Student: The target, a bacterial thioredoxin, has a tryptophan right beside its pair of active-site cysteines. How does this 80-residue minibinder meet it?

Target: MGALSVNSDNFDCEVLKCSKPVIVDFWASWCGPCMRLSPIIDEIADELSDKVKIVKVNTEENPSINTQYNVLSIPTLILFKNGKMIDSMIGVSSKKNISDWILSII

Starting binder: GPAIEAELEAFAQRLIEQVSKVHGIPVEKLERLYREFKKKMKAESAEVVLQALRDSDDPVLKFMHFMMATIMAKRKLLNQ

Predicted starting complex, target first:
């Protein structure tokens, strides 16, 4: 099961008001590294579904969210916990590195 | 005002540096394109220039679209 797409209309309820920690994947379809990361994110979302919610934000469609959370490049993963931005990871990394990062901070 | 413009230029520089670092595009190239498209947005409609960048097949100009759209959203935020 792949990660849910989120936009400015549902960001508050799906990310900020979620009781589980939330990872947000900021991406765009023209971004080659983003496309390489996408299937890795989908696998992690399935494997860690009991511990974390993972969603995706298309940066082309949501520039105000990019600005609000200081997204300076893509791909970027941001962890939210209890409605607050806790940490971020910029660029592509391995599935193991991303999973270890998530598990170390939730 | 001049304080907002200074903050936007600093924000733009951070964007340029991070996009360069992540994607290997030379800082000098992104700085030149930023100046070029900033000038075009003043001479033409910002919406027209952003649409042209969005429609380009060139990945560097796609990153320019990301950067310019993000900077425009930052300007809106600072003016609130």
């Amino acid at each position: 099961m792949g990660a849910l797409s989120v936009n400015s209309d549902n960001f508050d309820c799906e990310v900020l008001k979620c009781s589980k920690p939330v990872i947000v994947d900021f991406w765009a379809s023209w971004c080659g590294p983003c496309m390489r990361l996408s299937p890795i994110i989908d696998e992690i979302a399935d494997e860690l579904s009991d511990k974390v919610k993972i969603v995706k934000v298309n940066t082309e469609e949501n520039p105000s969210i990019n600005t609000q959370y200081n997204v300076l490049s893509i791909p970027t993963l941001i962890l939210f916990k209890n409605g607050k931005m806790i940490d971020s990871m910029i660029g592509v990394s391995s599935k193991k590195n991303i999973s270890d990062w998530i598990l170390s901070i939730i | 005002g001049p304080a907002i413009e200074a903050e936007l230029e600093a924000f733009a520089q951070r964007l340029i540096e991070q996009v360069s670092k992540v994607h290997g595009i030379p800082v000098e190239k992104l700085e030149r394109l930023y100046r070029e498209f900033k000038k075009k947005m003043k001479a033409e409609s910002a919406e027209v220039v952003l649409q042209a960048l969005r429609d380009s097949d060139d990945p560097v100009l796609k990153f320019m679209h990301f950067m310019m759209a993000t900077i425009m959203a930052k300007r809106k935020l600072l003016n609130q």

Tutor: The structures and binding effects here all come from computation, not measurement. That tryptophan, target Trp30, lies against binder Lys62, Phe63 and Phe66 on helix 4. Phe66 also reaches target Thr59 and the loop from Val71 to Ile74. From binder helix 1, Phe11, Leu15 and Gln18 gather around target Leu72.

Student: What does Phe11Arg + Pro59Leu do in the binder?

Tutor: Computed binding goes up, making this the best design so far. Position 11 trades contact with target Leu72 for a hydrogen bond to target Asn70, while binder Arg14 settles against Leu72. On helix 4, Leu59 reaches target Trp30, where proline had no lasting contact. Both pairings make chemical sense, but their contributions can't be separated.

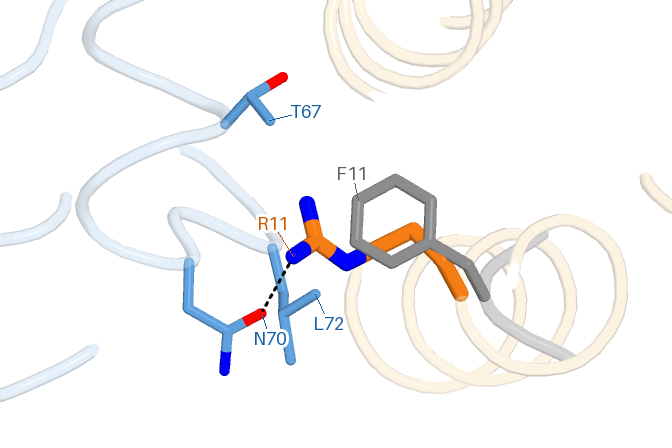
Phe11Arg near target Thr67, Asn70 and Leu72, with the old side chain gray, the new one orange and target residues blue. Here and below, any dashes link polar atoms that lie close in one sampled model; a bond that most other predictions lack is treated as absent in the text.

Student: Building on that, what about Arg11Glu + Leu15Val?

Tutor: Computed binding goes down sharply. Glu11 loses the hydrogen bond to target Asn70 and only grazes Leu72. Val15 still touches that leucine, but binder Arg14 leaves it. The shorter side chains probably cover this loop less well, despite new contacts from binder Gln18 to target Ser73 and Ile90.

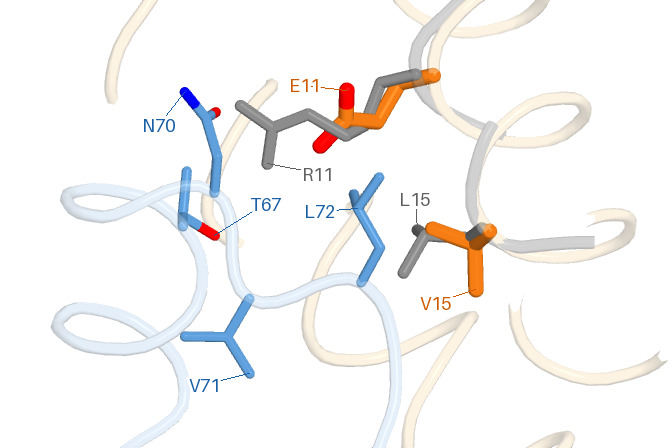
Arg11Glu + Leu15Val beside target Asn70, Val71 and Leu72.

Student: And Arg11Val + Leu15Asn?

Tutor: Again computed binding goes far down, and this candidate has no reliable placement on the target. Valine cannot make arginine's hydrogen bond to target Asn70, and polar asparagine is a poor partner for target Leu72, so either could be responsible.

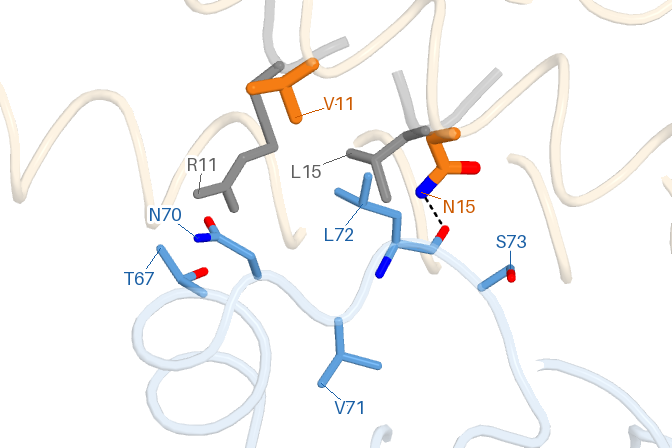
Arg11Val + Leu15Asn by the target loop from Asn70 to Ser73.

Student: How does Leu59Phe fare?

Tutor: It sends computed binding steeply down. Leu59 rests against target Trp30, whereas with phenylalanine the binding arrangement becomes uncertain. Aromatic rings often pair well, but this spot may lack room for a larger, rigid side chain.

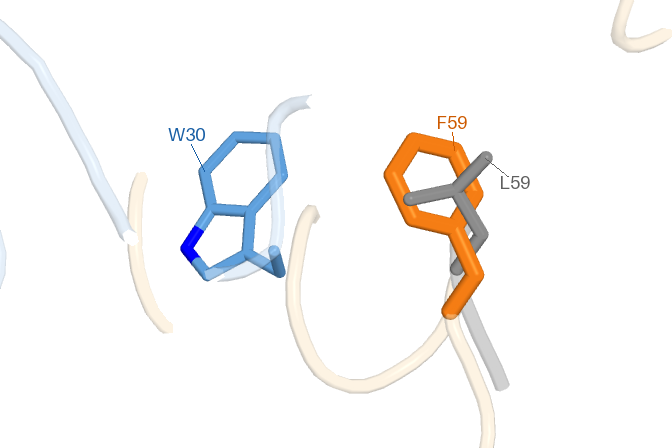
Leu59Phe next to target Trp30.

Student: What about Ala73Thr, farther along helix 4?

Tutor: Computed binding drops a long way. Ala73 sits against target Pro63, and the threonine version cannot be placed with confidence. I infer a tight fit that accepts a methyl group but not a branched side chain, though threonine also suits helices less well.

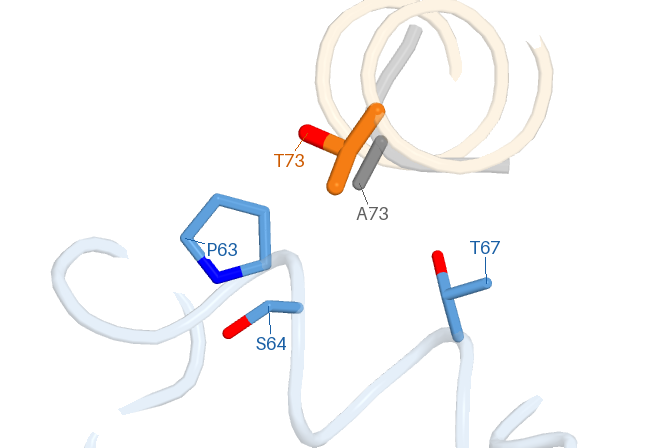
Ala73Thr laid onto the earlier design's pose, near target Pro63, Ser64 and Thr67.

Student: What happens with Leu77Lys?

Tutor: Computed binding holds about level, so Leu77 stays. Near the end of helix 4, leucine just brushes target Thr67, and lysine just brushes target Gln68. This position seems too peripheral for the added charge to matter.

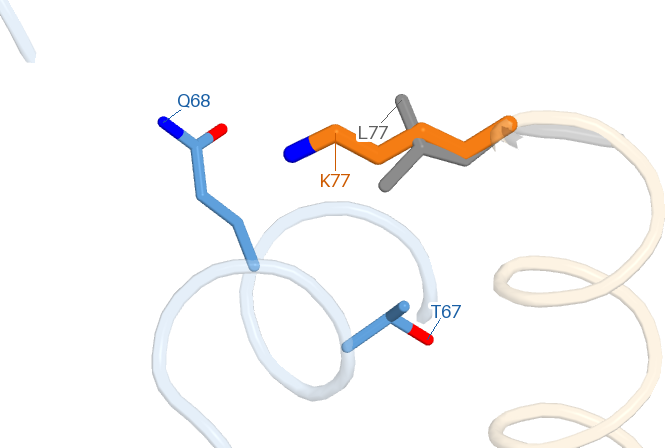
Leu77Lys with target Thr67 and Gln68.

Student: And Arg14Lys + Lys62Phe?

Tutor: Computed binding goes down heavily. Beforehand, Arg14 touches target Leu72 and Lys62 touches target Trp30; afterward, the complex is too uncertain to read. Lysine's flexible carbon chain may fit the tryptophan better than a ring does, but the mutation at 14 could also contribute.

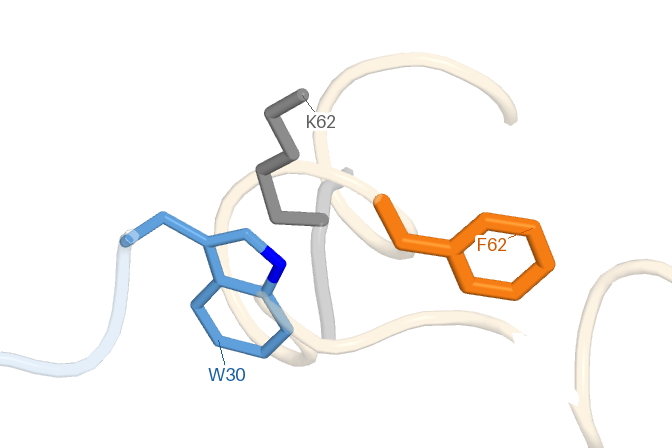
Lys62Phe laid onto the earlier design's pose beside target Trp30.

Student: What does Leu15Met do?

Tutor: Computed binding goes up, and this becomes the best design so far. Methionine keeps leucine's contact with target Leu72, and binder Arg11 now touches that residue too. A longer, unbranched hydrophobic chain plausibly lets helix 1 settle around it more snugly.

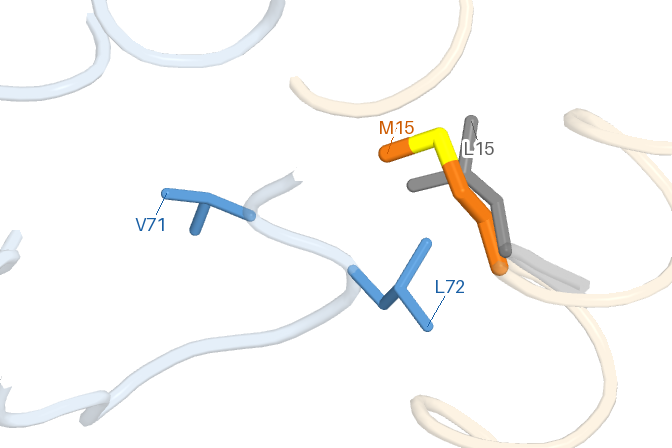
Leu15Met alongside target Val71 and Leu72.

Student: With Met15 in place, how about Phe37Asn + Phe63Asn + Lys74Leu?

Tutor: There is little change in computed binding, and none is kept. Position 37, on helix 2, has no lasting target contact either way. Asn63 still meets target Trp30, and Leu74 still meets target Thr67. Binder Phe66 trades target Trp30 for Asn66, binder Arg11 leaves target Leu72, and binder Gln18 gains target Ser73 and Ile90, so the shifts may cancel.

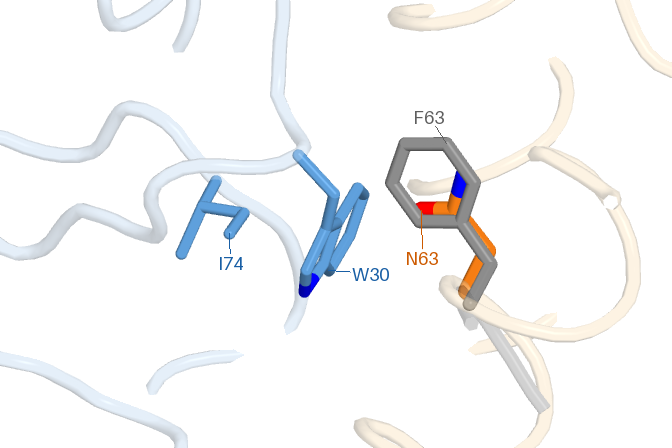
Phe63Asn near target Trp30 and Ile74.

Student: And just Phe63Asn + Lys74Leu?

Tutor: Computed binding again stays about the same, so the pair is set aside. Both positions keep their partners. Binder Gln18 gains hydrogen bonds to target Ser73, while binder Phe66 loses target Trp30 and binder Arg11 loses target Leu72 and the Asn66 backbone. Comparing these two candidates suggests that Phe37Asn matters little.

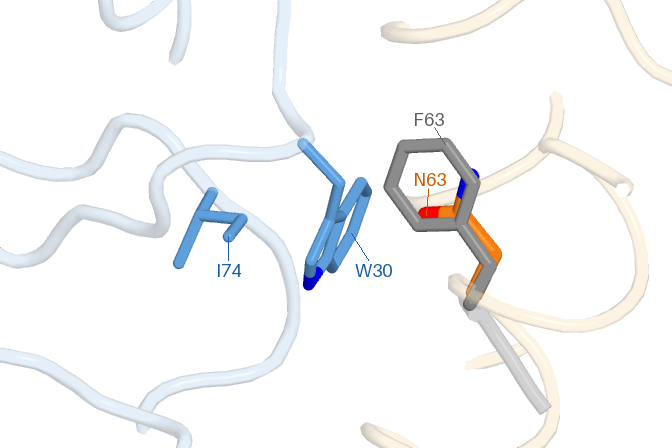
Phe63Asn in this candidate, with target Trp30 and Ile74.

Student: What comes of Gly1Ser + Leu61Glu + Phe63Asn?

Tutor: A large fall in computed binding. Asn63 keeps target Trp30 and adds Ser73 and a hydrogen bond to the Ile74 backbone. However, binder His65 loses its hydrogen bond to target Glu60, binder Arg11 loses the target's Asn66 backbone, and binder Arg14 leaves target Leu72. Positions 1 and 61 have no stable target contact before or after. Since Asn63 is tolerated in other candidates, I suspect that a charge at 61 disturbs helix 4, though nothing isolates it.

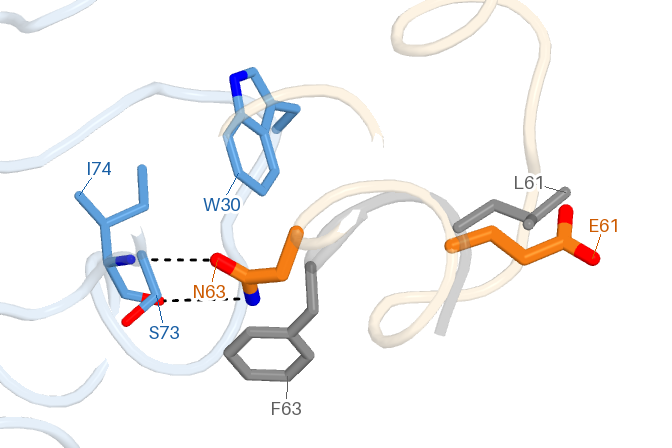
Phe63Asn and Leu61Glu with target Trp30, Ser73 and Ile74, the old binder laid onto the new pose.

Student: How about Arg11Tyr + Thr70Leu?

Tutor: Computed binding goes down markedly. In the best design so far, Arg11 hydrogen-bonds to target Asn70 and the backbones of Asn66 and Val71; tyrosine keeps only the contact with target Leu72. On helix 4, Leu70 touches target Pro63 and Asn66 but lacks the hydrogen bond from Thr70's backbone to target Thr67. Hydrophobic bulk seems a poor substitute for these polar links.

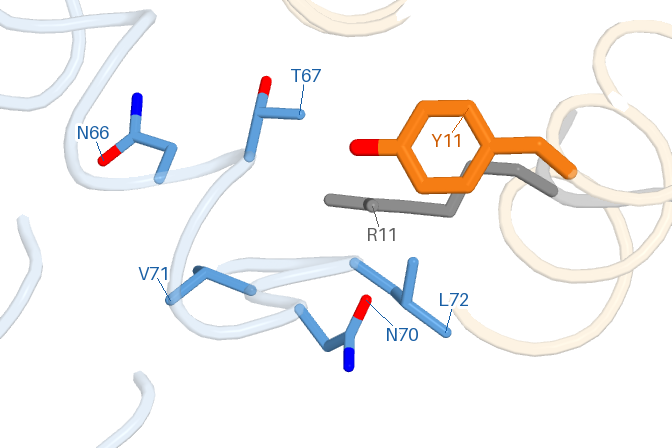
Arg11Tyr among target Asn66, Thr67, Asn70, Val71 and Leu72.

Student: What about Arg14Leu + Lys62Val + His65Arg?

Tutor: Computed binding falls steeply, with no trustworthy pose to inspect. The original residues meet target Leu72, Trp30 and Glu60, respectively. Arginine could in principle pair with that glutamate, and valine may be too short for the tryptophan, but the contacts can't identify the cause.

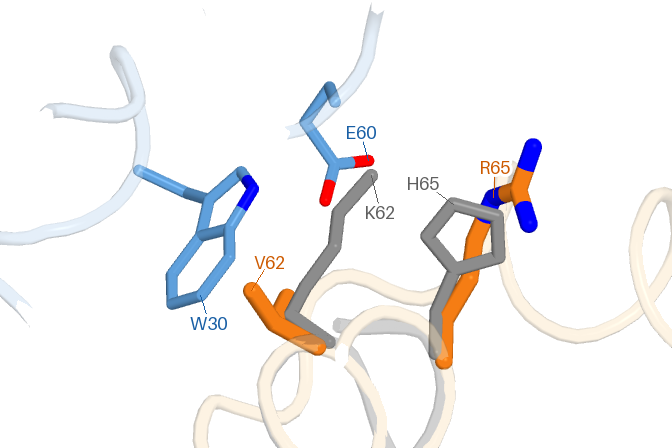
Lys62Val and His65Arg laid onto the earlier design's pose, near target Trp30 and Glu60.

Student: And Gln18His + Lys62Ile?

Tutor: Computed binding goes far down. Gln18 and Lys62 lie against target Leu72 and Trp30, but where their replacements sit is unclear. Every candidate that replaces Lys62 shares this fate, which points to its long, flexible chain, although each carries other mutations too.

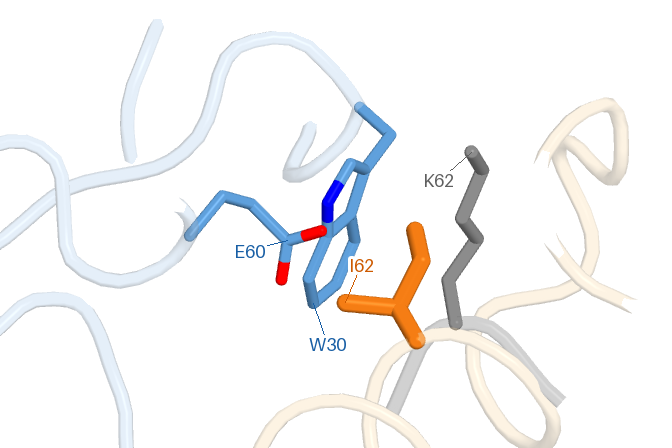
Lys62Ile laid onto the earlier design's pose, with target Trp30 and Glu60.

Student: What does Leu8Ala + Val19Ile + Lys74Leu give?

Tutor: Computed binding goes up, and all three join the best design so far. On helix 1, position 8 stays off the interface, while Ile19 keeps valine's contact with target Ser73 and brings an extra carbon. Leu74 meets target Thr67 as lysine did. Binder Arg11 actually loses target Leu72 and the Asn66 backbone, so the contacts don't explain the gain. Closer hydrophobic packing is possible, but no single mutation can take the credit.

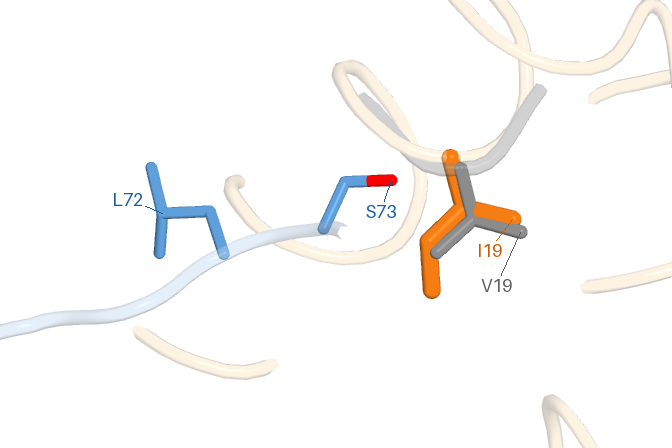
Val19Ile beside target Leu72 and Ser73.

Student: What about Arg14Asp?

Tutor: Computed binding is essentially unchanged, and Arg14 stays. Aspartate touches target Leu72 as arginine does, despite being shorter and oppositely charged. That contact apparently needs no particular charge.

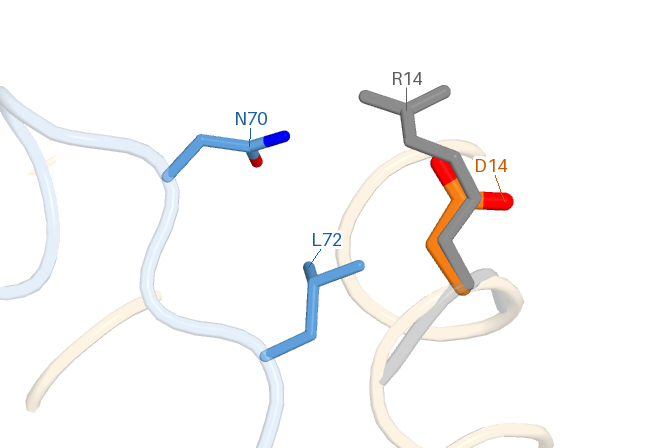
Arg14Asp near target Asn70 and Leu72.

Student: Which design comes out best overall?

Tutor: The one carrying Leu8Ala + Phe11Arg + Leu15Met + Val19Ile + Pro59Leu + Lys74Leu. Its computed binding is far above the starting design's, and its interface is predicted with confidence.

Final binder: GPAIEAEAEARAQRMIEQISKVHGIPVEKLERLYREFKKKMKAESAEVVLQALRDSDDLVLKFMHFMMATIMALRKLLNQ

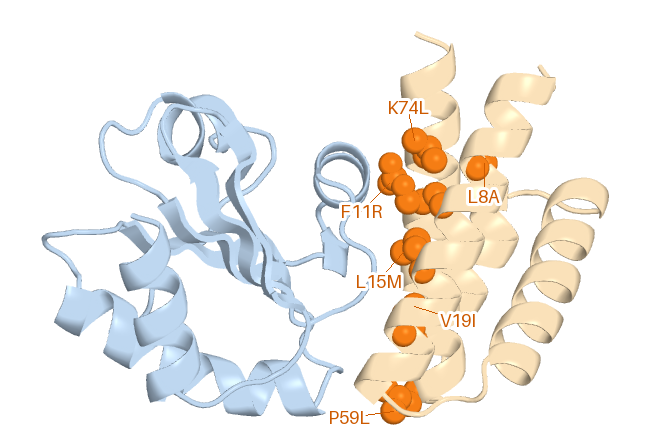
The whole final complex, with the target pale blue, the binder pale orange and side chains that differ from the start as orange spheres.

Student: So what does this target want from a binder?

Tutor: The predictions favor two helices covering the target's Trp30 and Leu72, edged with polar links. On binder helix 4, Leu59, Lys62 and Phe63 surround the tryptophan, while aromatic Phe66 spans from it to the Leu72 loop. Binder His65 hydrogen-bonds to target Glu60, which also forms a salt bridge with binder Arg54 on helix 3. Small binder Ala73 fits against target Pro63, and binder Thr70 and Leu74 meet target Thr67.

On binder helix 1, they favor a long hydrogen-bond donor, Arg11, for target Asn70, flexible hydrophobic Met15 for target Leu72, and Ile19 beside target Ser73, with binder His23 bonding to the target's Ile74 backbone. Binder positions 14 and 77 look tolerant.

The clearest things to avoid are phenylalanine at binder position 59 and threonine at 73, each of which sharply lowers computed binding alone. Combined mutations also argue, less directly, against replacing Arg11 or Lys62, making position 15 short or polar, or putting a charge at 61.